The target was the N-terminal Rossmann domain of ketol-acid reductoisomerase (NADP(+)), or KARI, from Leuconostoc mesenteroides subsp. cremoris.

Target sequence: TKMFYDKDIDTKPLENKKIAVIGYGAQGHAQANNLRVSGFDVIMGLRPGKSFDSVKKDGFEVYSAAEATAQADVVMMETPDELQAAVWEKEVEPNLKAGSDLGFSHGFNIVYGLIKPNADINVMIIAPKGPGNIERRQFVEGGGIPSLYGVHQDPTGDTAEVAKAYAKGIGSGCAGILET

Starting minibinder sequence: DREVMRFLFQNFVRRYRSLRRSGKVTAAQRRQLADFYLNHFRTDYPDAFAEYLRNGDPELVRAFREAVRDAFQ

A model of the two together, with the target as the first chain:
Amino acid sequence: TKMFYDKDIDTKPLENKKIAVIGYGAQGHAQANNLRVSGFDVIMGLRPGKSFDSVKKDGFEVYSAAEATAQADVVMMETPDELQAAVWEKEVEPNLKAGSDLGFSHGFNIVYGLIKPNADINVMIIAPKGPGNIERRQFVEGGGIPSLYGVHQDPTGDTAEVAKAYAKGIGSGCAGILET
Amino acid sequence: DREVMRFLFQNFVRRYRSLRRSGKVTAAQRRQLADFYLNHFRTDYPDAFAEYLRNGDPELVRAFREAVRDAFQ
């Protein structure tokens, strides 16, 4: 079986990485806040036209998606699926460093080839199985919602460990993290 | 896909019942959870979902159906 819980997961692969969460909708809000509470280094990136005010009020350093990507070791795409290809092409792809971890919470764009990261980029899917507001609330109450995870590209060889650490960081380890 | 279905069904039922029992969320928020799972199954796992409803763990399938019915009453 390929099921993981908190006790099965080492967070060291993620502990020294700067995480940029791109997008501050319900899921981005939940992931960024849960990760910060878990002790990870999180900055926010927003697509053009989005106000930084609410993100700053919540205590995050916030940048354009391009600037956040340029600083980050892990970039998590949490913009709406229909906007992700454009944000990727214009803001993220040009600024993503070789060997970085690129994450998605839905597989559509990566599985169907609408986003095609360079071969030197690690690509992971961490798919929390619930709405972001419930994901955040369950975490605050000491629990969490489960996640599926998958690895699409792995040039550095440790992407599965990064993905599991990320899933643990957003609170999924108490409910279960299933490799797909 | 049966393993994935069992995992998702179990976690939905467990989470739904916890939210229902606690009273800390609205009926609309519980419905939102049910909608999320149904949309996920129908979009990403339509064949496995249909198969699990027919041939999955009978107790778990029953619990799933009860939770969905409660969410959309």
């Amino acid at each position: 079986t390929k099921m993981f819980y908190d006790k099965d997961i080492d967070t060291k692969p993620l502990e020294n990485k700067k995480i940029a969460v791109i997008g501050y909708g319900a899921q981005g809000h939940a992931q960024a806040n849960n990760l910060r509470v878990s002790g990870f280094d999180v900055i926010m990136g927003l697509r053009p036209g989005k106000s930084f005010d609410s993100v700053k009020k919540d205590g995050f350093e916030v940048y354009s998606a391009a600037e956040a990507t340029a600083q980050a070791d892990v970039v998590m795409m949490e913009t709406p699926d229909e906007l992700q290809a454009a944000v990727w092409e214009k803001e993220v792809e040009p600024n993503l460093k070789a060997g970085s971890d690129l994450g998605f919470s839905h597989g559509f764009n990566i599985v169907y080839g609408l986003i095609k990261p360079n071969a030197d980029i690690n690509v992971m899917i961490i798919a929390p199985k619930g709405p972001g507001n419930i994901e955040r609330r369950q975490f605050v109450e000491g629990g969490g919602i489960p996640s599926l995870y998958g690895v699409h590209q792995d040039p550095t060889g440790d992407t599965a460990e990064v993905a599991k650490a990320y899933a643990k960081g957003i609170g999924s380890g108490c409910a279960g993290i299933l490799e797909t | 896909d049966r393993e994935v279905m069992r995992f998702l069904f179990q976690n939905f039922v467990r989470r739904y019942r916890s939210l229902r029992r606690s009273g800390k969320v609205t009926a609309a928020q519980r419905r939102q959870l049910a909608d999320f799972y149904l949309n996920h199954f129908r979009t990403d796992y339509p064949d496995a979902f249909a198969e699990y409803l027919r041939n999955g763990d009978p107790e778990l399938v029953r619990a799933f159906r009860e939770a969905v019915r409660d969410a959309f009453q």

All structures and shifts in binding described here were computed from modelled interfaces rather than measured.

## Trial 1: Position 36

The first change was F to L at position 36, in the binder's second helix, where the ring lay against target K129, G130 and P131. Predicted binding was reduced, and the variant had no reliable placement on the target. Leucine is also hydrophobic, but probably could not replace a flat ring over this stretch of backbone.

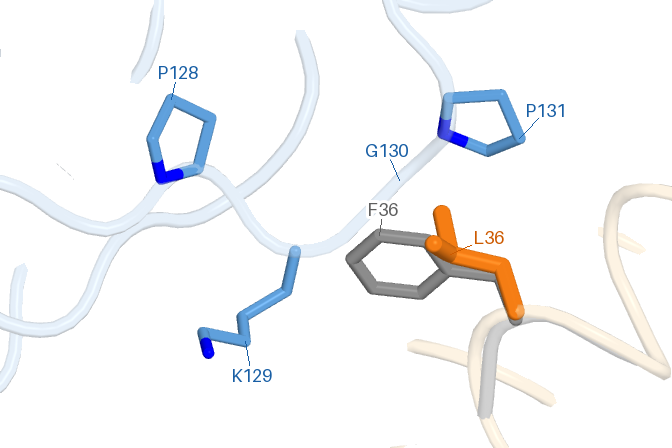
F to L at position 36, overlaid on the parent's pose, with the old side chain gray, the new one orange and target P128 through P131 blue. Only one of the repeated predictions is pictured each time, with dashes for its possible hydrogen bonds; some don't hold up in repeat predictions, and the text doesn't count them.

## Trial 2: Position 36

The same ring over target K129 through P131 was changed again, F to S at position 36. This was predicted to be harmful. No convincing complex emerged, perhaps because a small, polar serine would leave the patch uncovered.

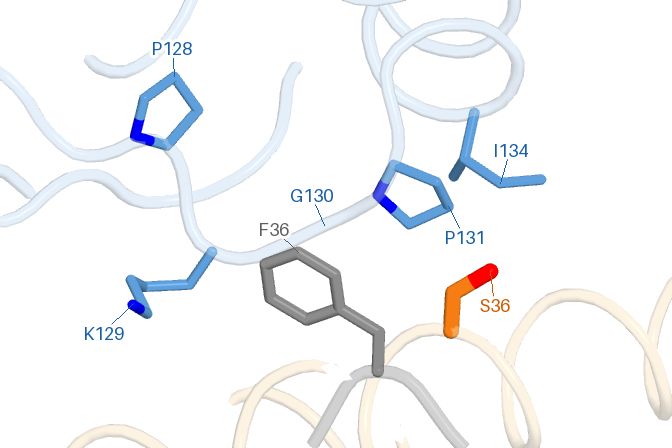
F to S at position 36, with target P128 through P131 and I134.

## Trial 3: Position 11

In the first helix, N to I at position 11 replaced an amide resting on target P146. Predicted binding was reduced. The binder's placement became uncertain, leaving no contacts to explain why, though isoleucine's branched shape or lack of a polar group may have mattered.

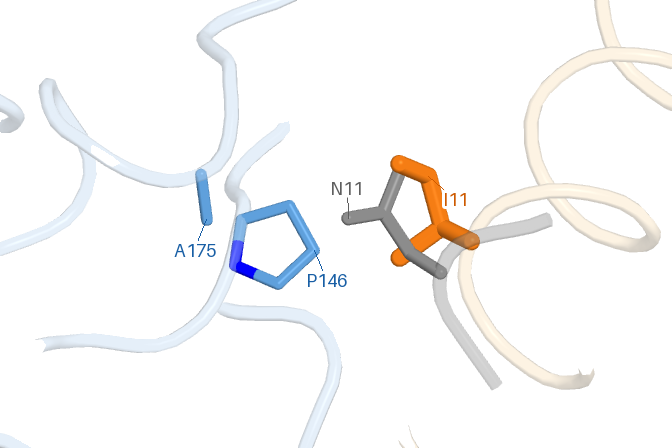
N to I at position 11, beside target P146 and A175.

## Trial 4: Position 36

F to K at position 36 put a flexible, charged chain where the ring had met target K129, G130 and P131. The change was predicted to be harmful, and no dependable binding geometry was found. Lysine lacks the flat face and may also have been repelled by target K129.

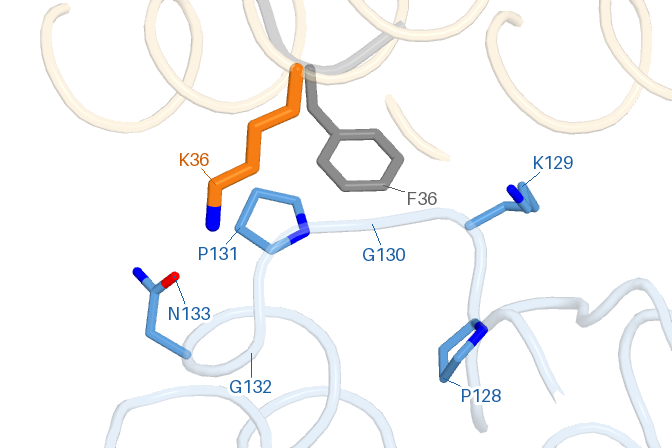
F to K at position 36, overlaid on the parent's pose, with target P128 through N133.

## Trial 5: Positions 4, 24 and 36

This trial combined V to L at position 4, K to Q at position 24 and F to N at position 36. On the target, the valine had touched L178, the loop lysine had grazed R137 and E141, and the ring had covered K129 through P131.

Together they reduced predicted binding and left the complex poorly defined. Losing the ring was a plausible cause, given the earlier trials, but the three effects could not be separated.

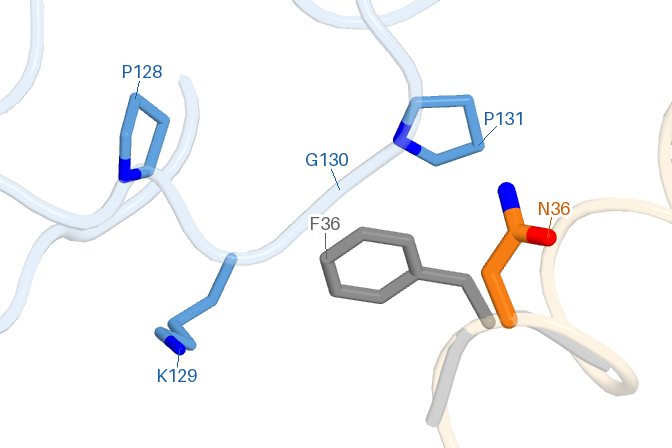
F to N at position 36, overlaid on the parent's pose, with target P128 through P131.

## Trial 6: Position 33

L to Y at position 33 altered a second-helix residue that sat against target I134. Predicted binding was reduced, with no trustworthy arrangement of the two proteins. Tyrosine may have been too bulky or too polar for this hydrophobic contact.

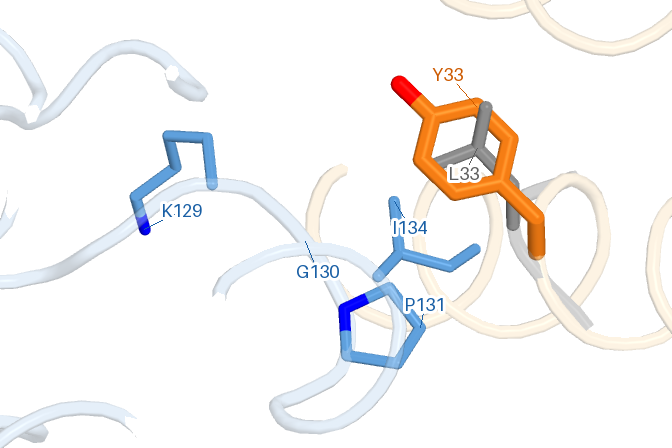
L to Y at position 33, overlaid on the parent's pose, with target K129 through P131 and I134.

## Trial 7: Positions 7, 19 and 32

The changes were F to M at position 7, L to E at position 19 and Q to Y at position 32. Binder F7 had nestled among target M3, P146, L148, G176 and L178. The leucine had touched target I134, while the glutamine had met target P131 and hydrogen-bonded to N133.

The set was predicted to be harmful, so the starting design remained the parent sequence. The variant could not be placed with confidence. Removing a well-surrounded ring or putting charge beside a hydrophobic residue could have hurt, but no change was tested alone.

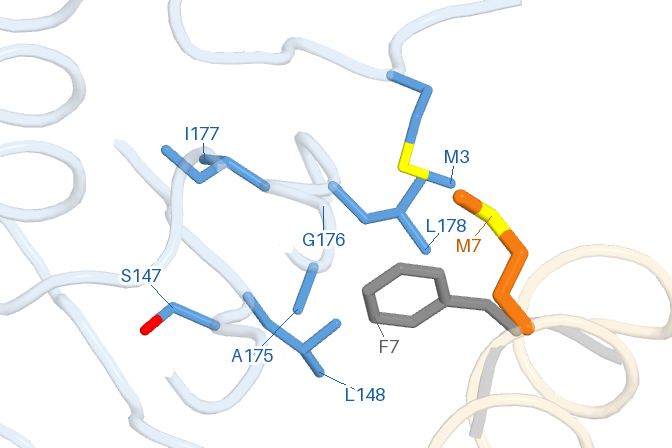
F to M at position 7, overlaid on the parent's pose, near target M3, L148, G176 and L178.

## Trial 8: Position 40

H to F at position 40 replaced a second-helix histidine that both leaned on target K129 and hydrogen-bonded to it. Predicted binding was greatly improved, and the variant became the parent sequence.

The new ring gave up the hydrogen bond but touched target L148 as well as K129. A nonpolar ring probably suited the leucine and the lysine's hydrocarbon stem better. Elsewhere, binder L19 lost contact with target I134.

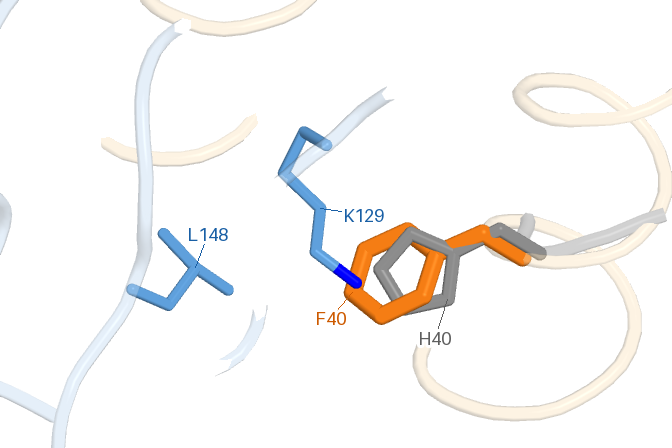
H to F at position 40, with target K129 and L148.

## Trial 9: Position 15

Next came R to I at position 15, in the first helix. The arginine had lain against target Q138 and I145, with hydrogen bonds to Q138 and the backbone of G144. The change was predicted to be very helpful and was carried forward.

Isoleucine kept the packing without the hydrogen bonds. Binder R14 took over the bond to target G144, and binder L19 regained target I134. A compact hydrophobic residue likely fitted better here, while its neighbor supplied the polar contact.

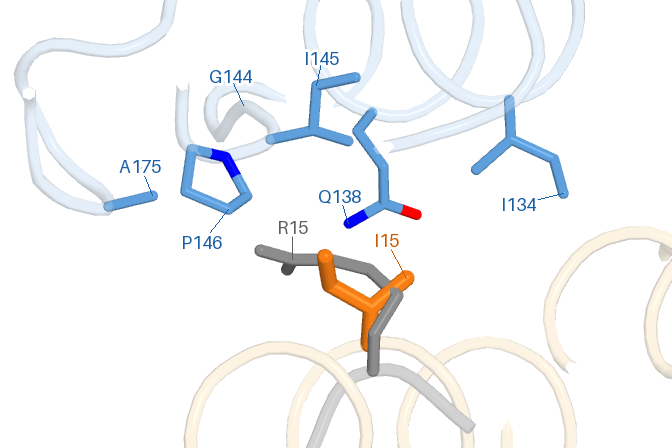
R to I at position 15, near target I134, Q138, G144 and I145.

## Trial 10: Position 25

V to A at position 25 shortened a loop residue resting against target R137. Predicted binding was essentially unchanged, and the parent sequence stayed. Alanine only brushed that arginine, but binder Q29 gained a hydrogen bond to it, possibly offsetting the loss.

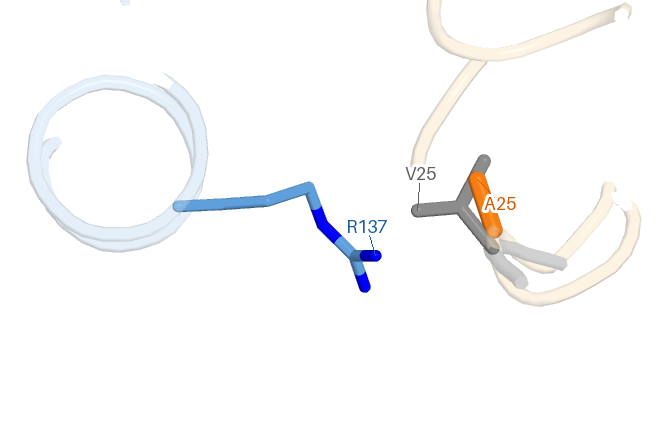
V to A at position 25, beside target R137.

## Trial 11: Position 18

S to N at position 18 enlarged a first-helix residue that scarcely reached target Q138. It was predicted to be harmless but was not kept. Asparagine made the same marginal contact, which probably explains the similar result.

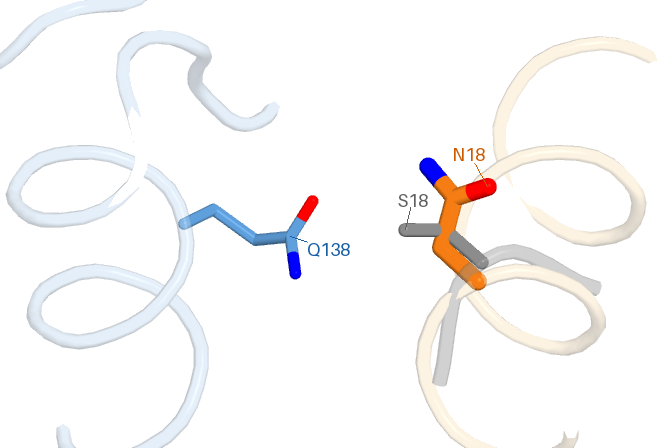
S to N at position 18, beside target Q138.

## Trial 12: Positions 8, 24 and 36

L to A at position 8 came with K to Q at position 24 and F to Y at position 36. On the target, the leucine had touched K129, the lysine had skimmed R137, and the ring had covered K129 through P131. Predicted binding was reduced.

Alanine made no lasting contact, and glutamine stayed peripheral. Tyrosine retained the ring's contacts and added a hydrogen bond to the backbone of target P128. Lost packing at position 8 seemed the likeliest cause, although a cost from tyrosine could not be excluded.

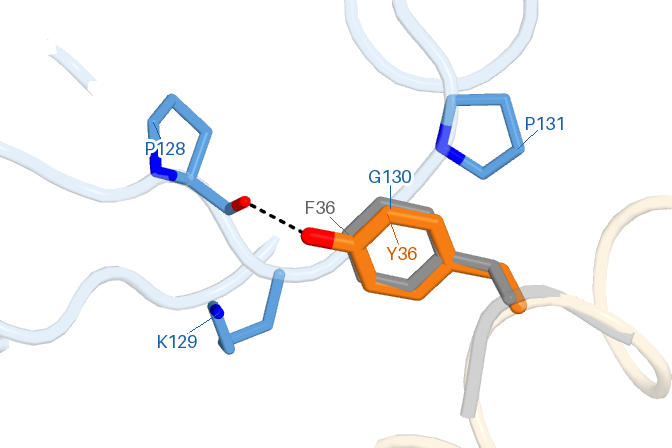
F to Y at position 36, with target P128 through P131.

## Trial 13: Position 32

Q to E at position 32 added charge to a second-helix residue that touched target P131 and hydrogen-bonded to N133. With predicted binding about unchanged, the parent sequence was retained. Glutamate kept the proline contact but lost the hydrogen bond, suggesting that the bond contributed little.

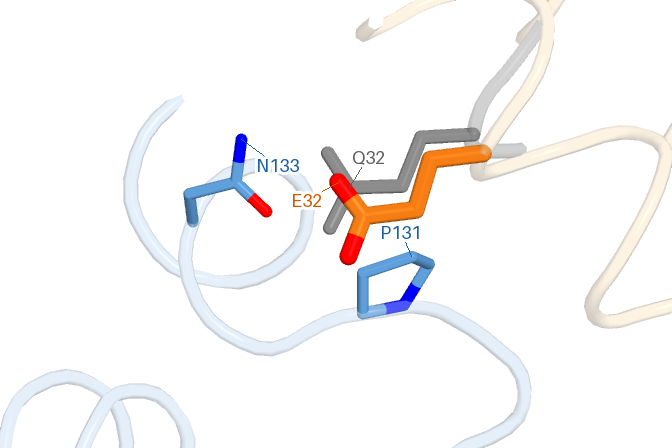
Q to E at position 32, with target P131 and N133.

## Trial 14: Position 11

N to Q at position 11 lengthened an amide that, in this parent sequence, touched target P146 and hydrogen-bonded to the backbone of A175. The change was predicted to be harmless and was not carried forward.

Glutamine preserved both interactions and also lay against target A175. The site may prefer an amide to isoleucine, though trial 3 used a different parent sequence.

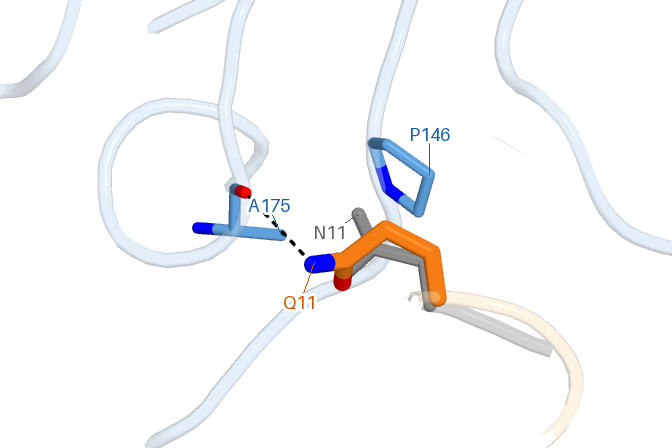
N to Q at position 11, with target P146 and A175.

## Trial 15: Positions 8, 24 and 29

This trial joined L to F at position 8, K to D at position 24 and Q to E at position 29. On the target, the leucine had touched K129, the lysine had grazed R137, and the second-helix glutamine had only brushed N133 and I134. Predicted binding was improved, and all three entered the parent sequence.

Binder F8 reached target P146, L148 and L178 in addition to K129. Binder D24 formed a salt bridge with target R137, while binder E29 remained marginal. Binder S18 also gained a hydrogen bond to target Q138. Broader hydrophobic packing and complementary charge were both plausible contributors, but neither was isolated.

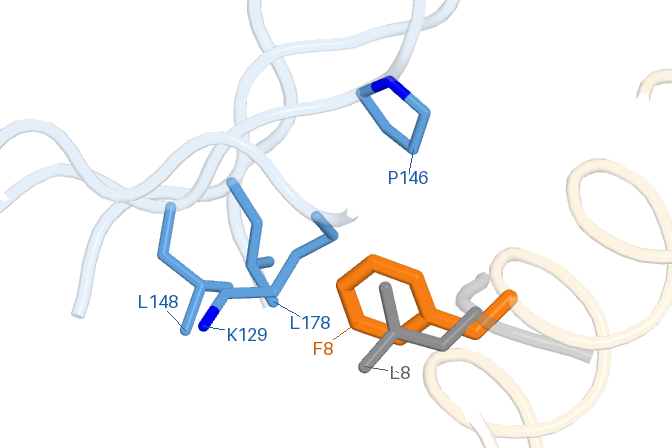
L to F at position 8, with target K129, P146, L148 and L178.

## Trial 16: Position 19

L to I at position 19 reshaped a first-helix side chain lying against target I134. Predicted binding was effectively unchanged, so leucine stayed. Isoleucine made the same contact, suggesting that either hydrophobic shape could serve.

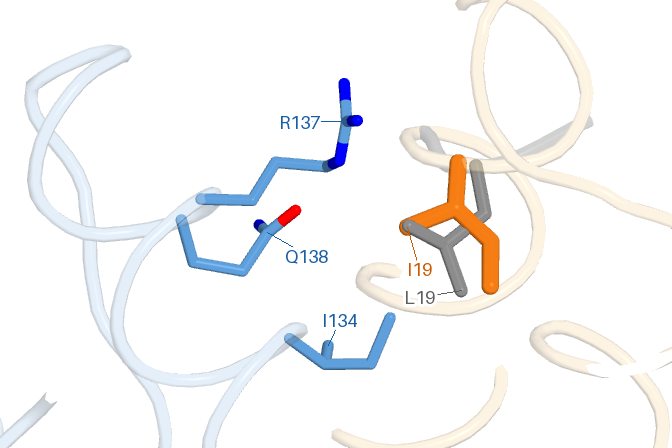
L to I at position 19, with target I134, R137 and Q138.

## Trial 17: Positions 22, 24 and 36

S to F at position 22 accompanied D to Q at position 24 and F to D at position 36. On the target, the loop serine had skimmed R137 and E141, the aspartate had paired with R137, and the ring had covered K129 through P131. The combination was predicted to be harmful.

Binder F22 settled against target E141, and the salt bridge to target R137 gave way to a hydrogen bond from the backbone of binder Q24. Binder D36 hardly reached target P131, and binder Q32 lost its packing there. Losing the ring, the salt bridge or both probably outweighed the new contacts.

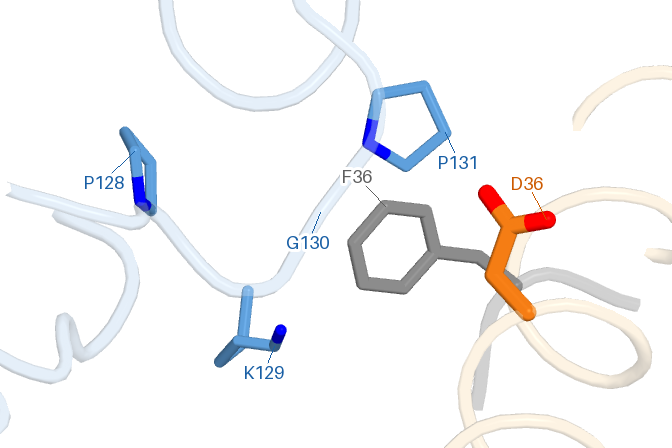
F to D at position 36, with target P128 through P131.

## The best design and its lessons

The best design came from trial 15, with predicted binding greatly improved over the start and a confidently modelled interface. It carried L to F at position 8, R to I at position 15, K to D at position 24, Q to E at position 29 and H to F at position 40.

Final sequence: DREVMRFFFQNFVRIYRSLRRSGDVTAAERRQLADFYLNFFRTDYPDAFAEYLRNGDPELVRAFREAVRDAFQ

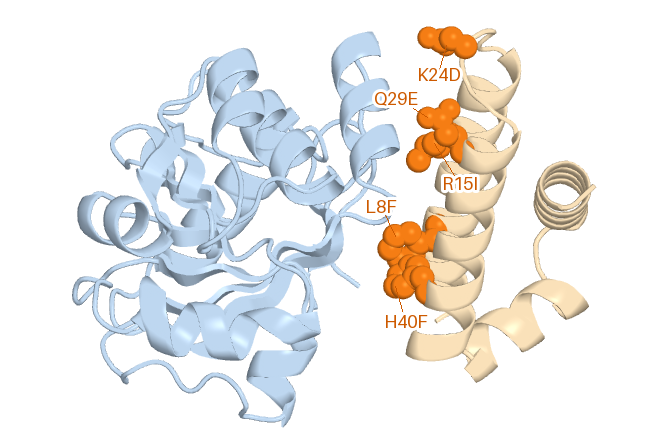
The final complex, with the target pale blue, the binder pale orange and side chains that differ from the start as orange spheres.

The predictions favored an aromatic core, with binder F36 over target K129 through P131, and binder F7, F8 and F40 sharing the surface around target K129, P146, L148 and L178. The clearest gains came from nonpolar F40 and I15 on the binder, even though each surrendered hydrogen bonding. Beside target I134, leucine or isoleucine served at position 19, and leucine was preferred to tyrosine at position 33.

Around that core, the favored design had hydrogen bonds from binder R14 and Y37 to the target backbone, an amide at position 11, and an acid at position 24 facing target R137. That acid and binder F8 were supported only as part of a group. Positions 18, 25 and 32 tolerated modest changes. The predictions argued against isoleucine at position 11, tentatively against shrinking position 8, and most consistently against removing the ring at position 36.